# Designing a minibinder against CcmA

The target is CcmA from Rhodospirillales, the ATP-binding protein of a heme ABC exporter. Its site spans helices, loops and a little strand, mixing hydrophobic side chains with charged residues and exposed backbone.

Target sequence: MPFPIRGLCYGPGMGAEGFEPTTFSGTGLACRRGGHSVFAGLDFAVGSGQVLVLRGANGSGKTTLLRLMAGLANLSTGILSWDGIPIDHDPEAHGIRTRLVGHQDGVKSGLTVAENLTFAANLQGGAPEAAIQNALHRFGLGRLADLPGRVLSAGQRHRLALARLLVVPAPLWLLDEPTNALDEEAFATLSAVIADHRTKGGMVVVASHGTAPTTDAVALDLGRFTATPAPHWSDAA

Starting binder, 72 residues: MDDDDDDDDTPEELARRYARNPLVLEDFWDKYPDDEDGSILRSFLRQLKKIPPSDRPPSLVRFIKLFEKKLR

Predicted starting complex, target first:
Amino acid sequence: MPFPIRGLCYGPGMGAEGFEPTTFSGTGLACRRGGHSVFAGLDFAVGSGQVLVLRGANGSGKTTLLRLMAGLANLSTGILSWDGIPIDHDPEAHGIRTRLVGHQDGVKSGLTVAENLTFAANLQGGAPEAAIQNALHRFGLGRLADLPGRVLSAGQRHRLALARLLVVPAPLWLLDEPTNALDEEAFATLSAVIADHRTKGGMVVVASHGTAPTTDAVALDLGRFTATPAPHWSDAA
Amino acid sequence: MDDDDDDDDTPEELARRYARNPLVLEDFWDKYPDDEDGSILRSFLRQLKKIPPSDRPPSLVRFIKLFEKKLR
């Protein structure tokens, strides 16, 4: 007997409805740094349940591409789309569908661990206290909920940043080197969290130079889109 | 390391961008310096409040409420 869907959002302590099938894609994307083209003509697609792993040397534009995907950097070239509809058509909807965990953990030293998640959740629509506590528990921070952020180790701050993924549901996760400095237990936790997300039709784009926290990912090598060096006879002038 | 120029956004520029993409506020929050007395955060809150109430998405309304309680 199927159970009725309660309308609760994605989260560890809430019933799951799953995300509607969808595809997030980019066409003709370009990235410039210091006046130089880093990549151009970059195309990608990631559908429900898929993981796209961004590969490339440092300086290849992985972080910038994630920020373009999030709508946090201006698109001067190319189009980002949900099911063929450009994100500029409804930027608020794009923002609600997307989570970004970047290099900075965003943890405020004067807020408690639980308050850090509560403030982040309210930027995206809010979440019940149970969702906050369950996210903290999943990442091993439950006993620290009432302590100030300043007492967290660097590894615990990183876990807290990742816990934001579990609080307010979003189909698209953009993760910038999320496994950097993770111990074995935290890596396994993140891998399980990603697997659960994929099972519900979620999508992940992850920038990683090492082992990705998932199997069956599709790689996107940013090196394939670097600007072609000018011919030697031209550059030698 | 992040070498994007979005660190140059003024609070007014950030407020205009937030009305179009909720991730802008989260990104700014992540990068915003800690302070002990909340003066920098109160300046940010003041800039958000320049967005007319009729133009504030529900998430911003809730954030402003919660934020004011913490900073009082």

All structures here are computed, as is every verdict on whether a mutation helps binding; nothing is measured. Each variant is built on the current lead, initially the starting design, and compared with it.

## Helix 2 and its surroundings

L23D replaces a binder helix 2 leucine that rests against the target's Ala70, Gly95 and Thr98. The calculation strongly disfavors it. No reliable binding arrangement emerges, probably because a carboxylate is costly to bury where a hydrocarbon sat.

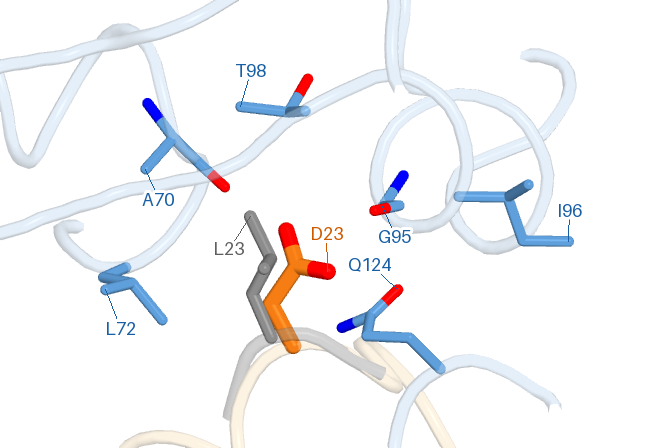
L23D overlaid on the earlier pose near target Ala70, Gly95 and Thr98, with the old side chain gray, the new one orange and target residues blue. Only one of the repeated predictions is pictured each time, with dashes for its possible hydrogen bonds; only those that persist from model to model count as bonds in the text.

In binder helix 4, F67K changes a ring that contacts the target's Phe119. The calculation is indifferent, so the lead stays. Lysine also reaches Phe119, suggesting that this contact need not be aromatic.

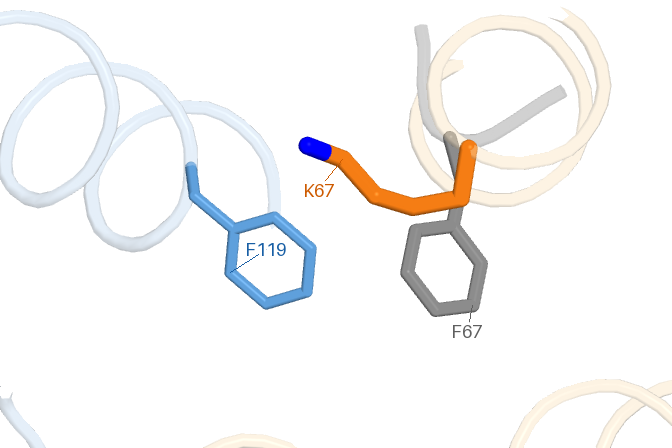
F67K beside target Phe119.

L25E alters a helix 2 leucine that only grazes the target's Leu123. This variant is strongly disfavored, and its placement on the target becomes uncertain. So slight a contact does not explain the result; the leucine may support the binder's own fold.

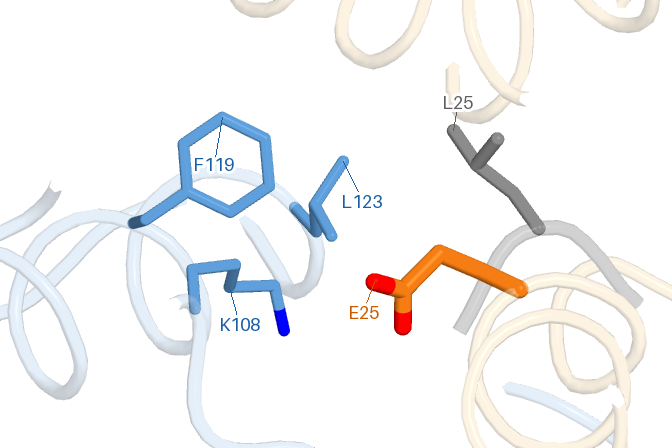
L25E with target Lys108, Phe119 and Leu123.

Just before helix 2, binder Asn21 hydrogen-bonds to the backbone of the target's Ala70 and Gly71. N21D is disfavored by the calculation. The binder docks differently, and the aspartate finds no lasting partner. Asparagine can donate hydrogen bonds to backbone carbonyls and aspartate cannot, which may be the cause.

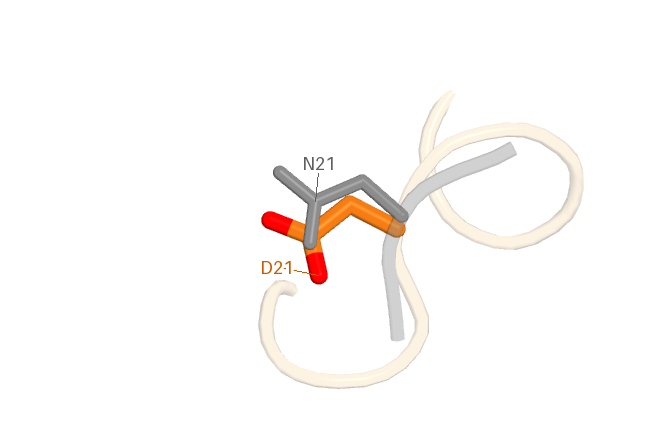
N21D, with the old binder overlaid on the new pose.

R20H and L23F come together. Binder Arg20 makes a backbone-to-backbone hydrogen bond with target Glu92, while Leu23 lies against Ala70, Gly95 and Thr98. The calculation disfavors the pair. His20 rests on target Pro91, and Phe23 extends to target Leu72, Arg99 and Leu100, but the bonds from position 20 to Glu92 and from binder Asn21 to Ala70 disappear. Wider packing may not repay those losses, though neither mutation is isolated.

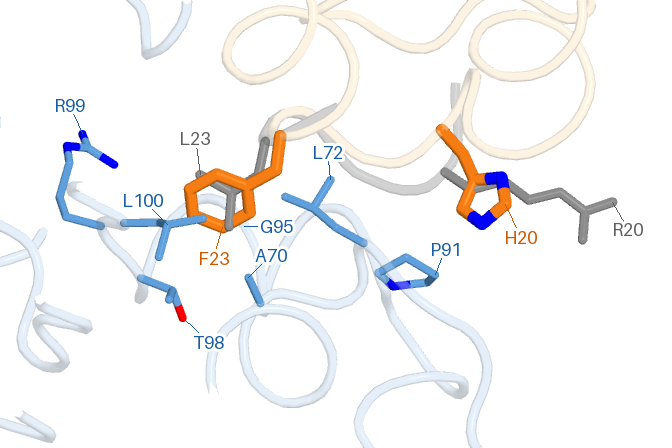
R20H and L23F among target Ala70, Leu72, Pro91, Gly95 and Thr98.

N21I with E26T changes the backbone-binding asparagine and a helix 2 glutamate that touches target Leu123, hydrogen-bonds to Gln124 and forms a salt bridge with Arg164. This combination is disfavored. The binder shifts, Ile21 has no stable contact, and Thr26 merely brushes Leu123. Either set of lost polar bonds could be responsible.

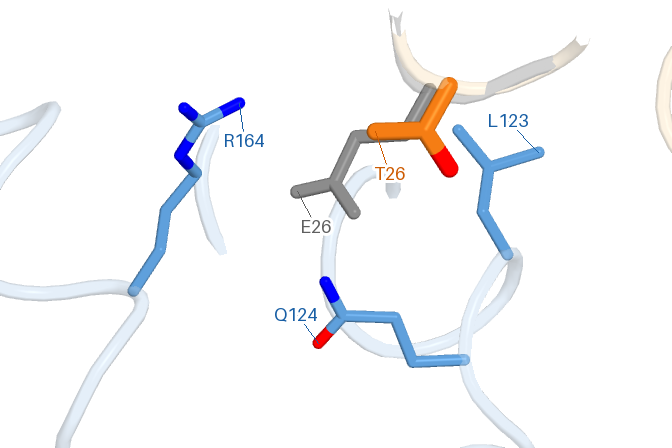
E26T near target Leu123, Gln124 and Arg164.

K31L removes a helix 2 positive charge close to the target's likewise positive Arg67. It is neutral in the calculation and is not kept. Leucine just skims target Gln104, and the salt bridge from binder Asp4 to Arg67 is lost. Any repulsion from the lysine seems to cost little.

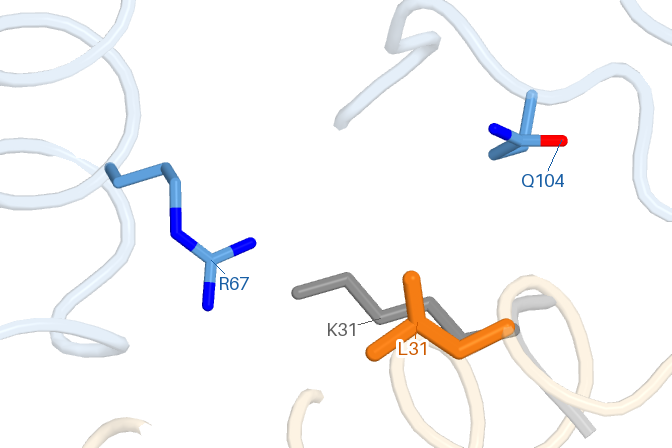
K31L with target Arg67 and Gln104.

## Helix 4 and the N-terminal tail

R62A and L66V shorten two helix 4 side chains: Arg62 lies against target Gly125, and Leu66 against Phe119 and Asn122. The calculation shows no clear preference, and the lead stands. Ala62 scarcely reaches Asn122, but Val66 keeps both of leucine's partners, which may explain the tolerance.

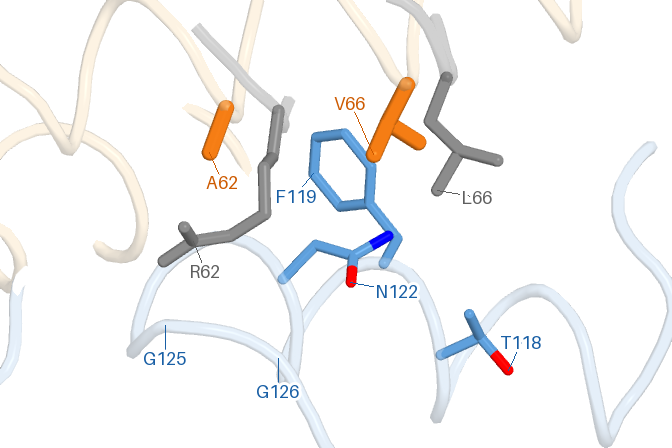
R62A and L66V facing target Phe119, Asn122 and Gly125.

D4E lengthens the tail aspartate that pairs with target Arg67, while S59A changes a helix 4 serine in marginal contact with target Leu123. The calculation favors this variant, and it becomes the current lead, carrying both mutations forward. Neither new residue holds a steady target contact, so the contacts do not explain the gain. Alanine may stabilize the helix, but its effect cannot be separated from that of D4E.

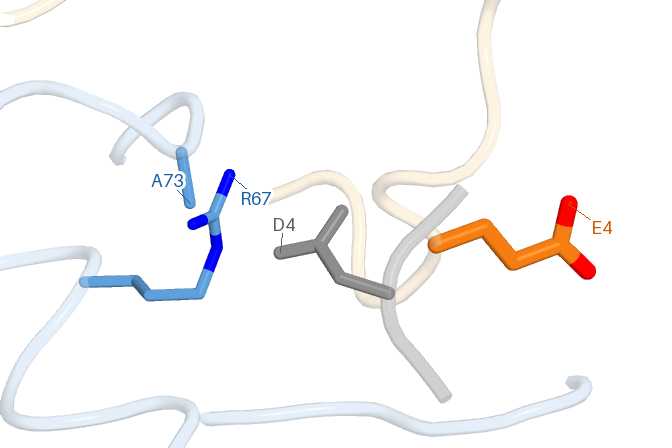
D4E near target Arg67 and Ala73.

At the tail's tip, M1D replaces a methionine that brushes target Arg32. Predicted binding is essentially unchanged, and the mutation is dropped. The aspartate has no consistent partner, as might be expected at a loose chain end.

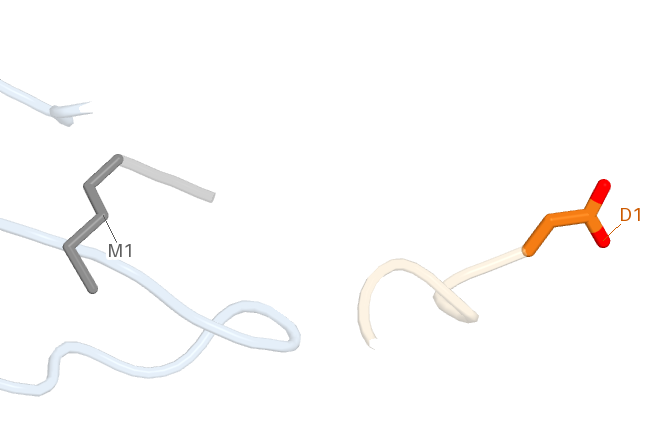
M1D, with the old binder overlaid on the new pose.

## The loop after helix 2

Binder Asp34 nestles against target Lys108 and Ser109, hydrogen-bonding to both the backbone and side chain of Ser109. D34G is disfavored by the calculation. Glycine keeps none of these contacts and the binder shifts, suggesting that the aspartate anchors this loop.

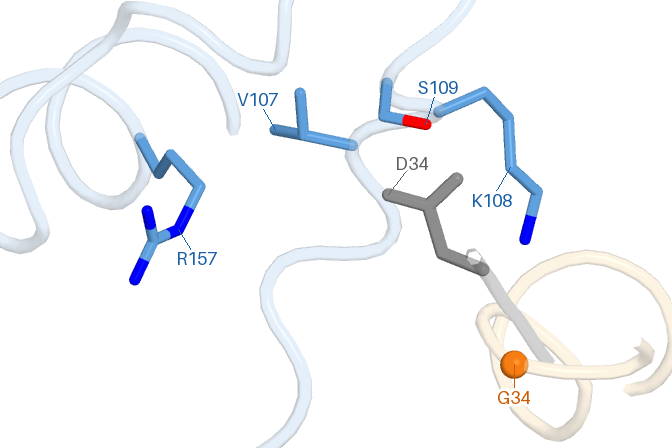
D34G beside target Lys108 and Ser109.

M1R and D34M change the methionine near target Arg32 and that same Ser109-binding aspartate. The calculation disfavors them. Arg1 has no lasting contact, while Met34 leans on target Lys108 and Leu111 without hydrogen bonds. Given the glycine result, position 34 is the likelier cause.

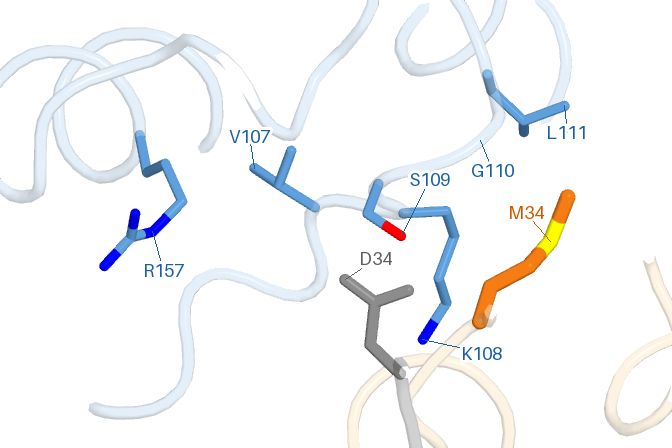
D34M with target Lys108, Ser109 and Leu111.

## The faces of helices 2, 3 and 4

E26Y puts an aromatic ring in place of the binder glutamate that contacts target Leu123, Gln124 and Arg164. The variant is disfavored. Tyrosine touches all of these plus Ala120, and hydrogen-bonds to Arg164, but loses the salt bridge and the bond to Gln124. Added surface apparently cannot replace the carboxylate.

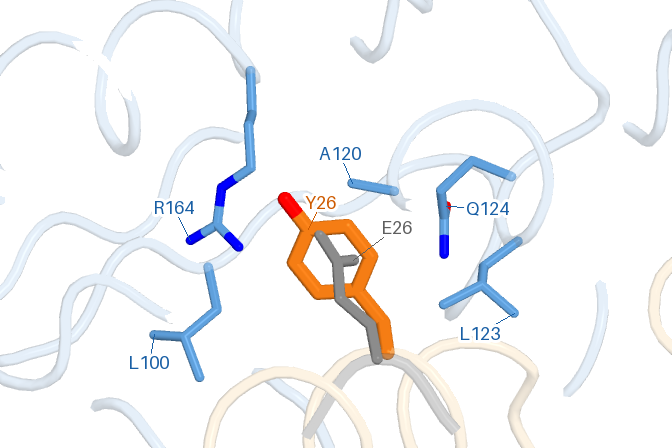
E26Y among target Ala120, Leu123, Gln124 and Arg164.

P22T changes a proline at the start of helix 2, set against target Glu92 and Gly95, and comes with D34S at the residue that binds target Ser109. Together they are disfavored by the calculation. Thr22 hydrogen-bonds to the Gly95 backbone, but binder Leu23 loses touch with Gly95, and Ser34 holds no stable contact. Serine may be a poor substitute for aspartate, although losing the rigid proline could also matter.

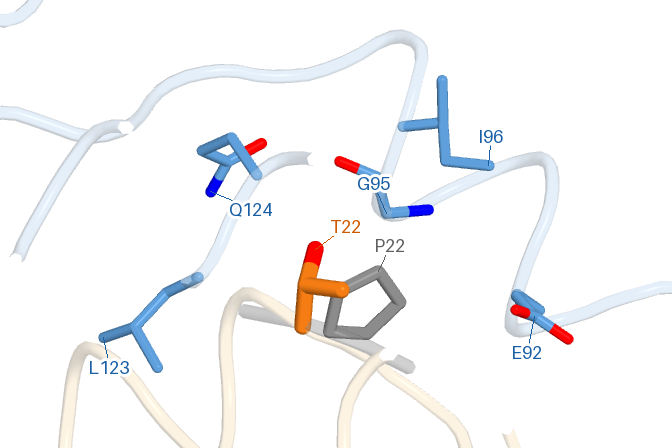
P22T near target Glu92 and Gly95.

K31L, at the lysine near target Arg67, is now paired with L41F, at a helix 3 leucine that contacts target Gly110 and Leu111. The calculation disfavors this pairing. Leu31 again skims target Gln104, while Phe41 meets target Lys108 instead of leucine's partners. Since K31L alone is neutral on the starting design, a poorly fitting ring is the likelier explanation.

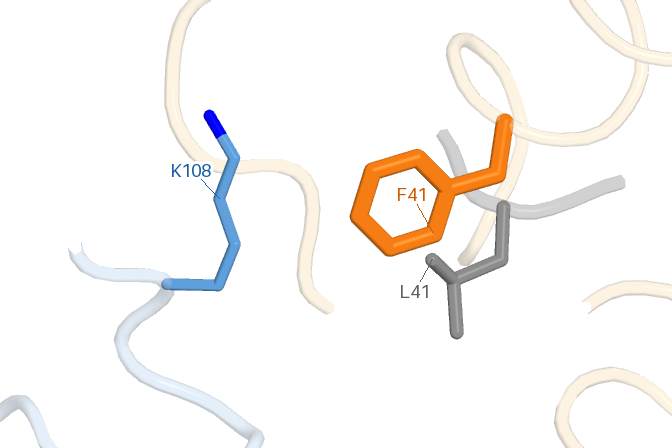
L41F beside target Lys108, with the old binder overlaid on the new pose.

E26Q keeps the shape of the glutamate that binds target Gln124 and Arg164 but removes its charge. It is disfavored. Glutamine only grazes those residues and Leu123. Taken with the threonine and tyrosine variants, this points to a preference for negative charge here.

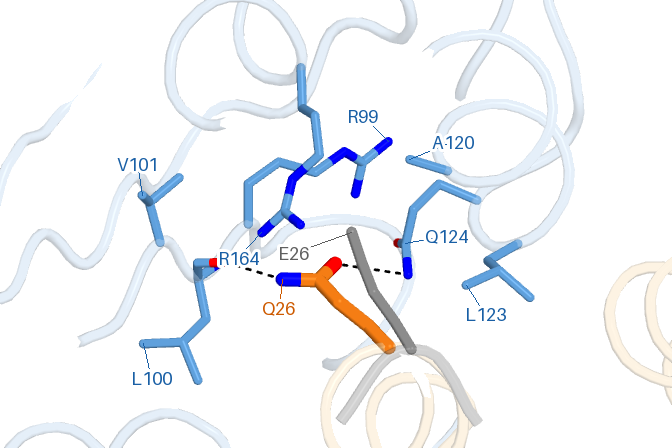
E26Q with target Leu123, Gln124 and Arg164.

L41V shortens the leucine on target Gly110 and Leu111, and K70R changes a helix 4 lysine that lies along target Leu111, Glu115 and Phe119, forming a salt bridge with Glu115. The calculation disfavors the double mutation. Arg70 keeps the bridge and adds a hydrogen bond to the Gly110 backbone, but Val41 loses steady contact. That lost packing may be the cause, though the two effects are not separated.

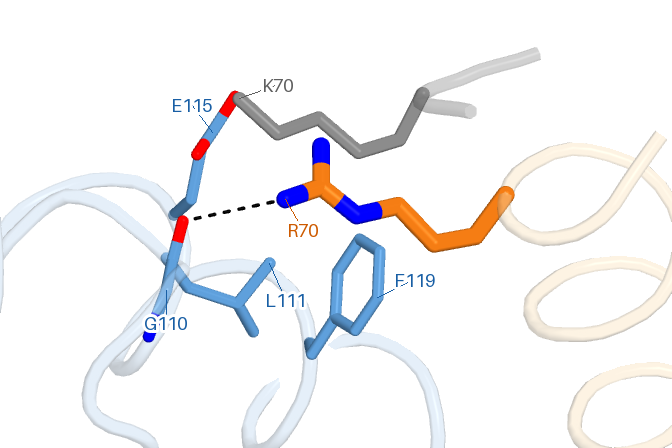
K70R with target Gly110, Leu111, Glu115 and Phe119.

K70Y exchanges the same lysine, with its packing and its bridge to target Glu115, for an uncharged ring. This variant is favored by the calculation and becomes the current lead. Tyr70 covers target Leu111, Glu115 and Phe119 without the salt bridge. Binder Asp34 gains a hydrogen bond to the target's Gly110 backbone and binder Pro58 meets target Glu92, while binder Phe67 leaves Phe119. A broad ring plausibly suits this largely hydrophobic patch better than a flexible, charged chain.

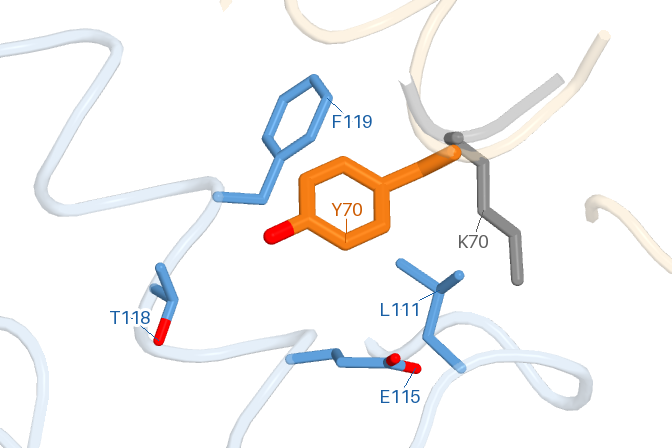
K70Y by target Leu111, Glu115 and Phe119, with the old binder overlaid on the new pose.

## The whole interface

The best design carries D4E, S59A and K70Y. The calculation strongly favors it over the start and models its interface with confidence.

Final sequence: MDDEDDDDDTPEELARRYARNPLVLEDFWDKYPDDEDGSILRSFLRQLKKIPPSDRPPALVRFIKLFEKYLR

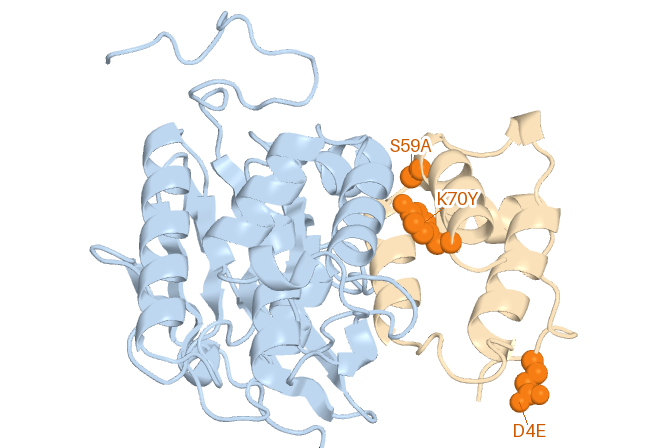
The final complex, with the target pale blue, the binder pale orange and mutated side chains as orange spheres.

The predictions favor a binder centered on helix 2, with Leu23 against target Ala70, Gly95 and Thr98 and Asn21 bonding to the neighboring target backbone. They favor glutamate at binder position 26, near target Gln124 and Arg164, and aspartate at 34, against the target's Lys108–Gly110 loop. Binder Trp29 on target Lys108 and Phe119, Asp27 on Arg67 and Asp30 on Arg164 also contribute modelled contacts, though they remain untested.

Around target Leu111 and Phe119, the predictions prefer tyrosine to lysine at binder position 70, and appear to prefer leucine at 41. Binder positions 1, 31, 62, 66 and 67 tolerate the substitutions tried in neutral variants, and the tail's salt bridge seems dispensable. The calculation argues against acidic residues at 21, 23 or 25, and against trading the carboxylates at 26 and 34 for uncharged side chains, even ones that offer new packing.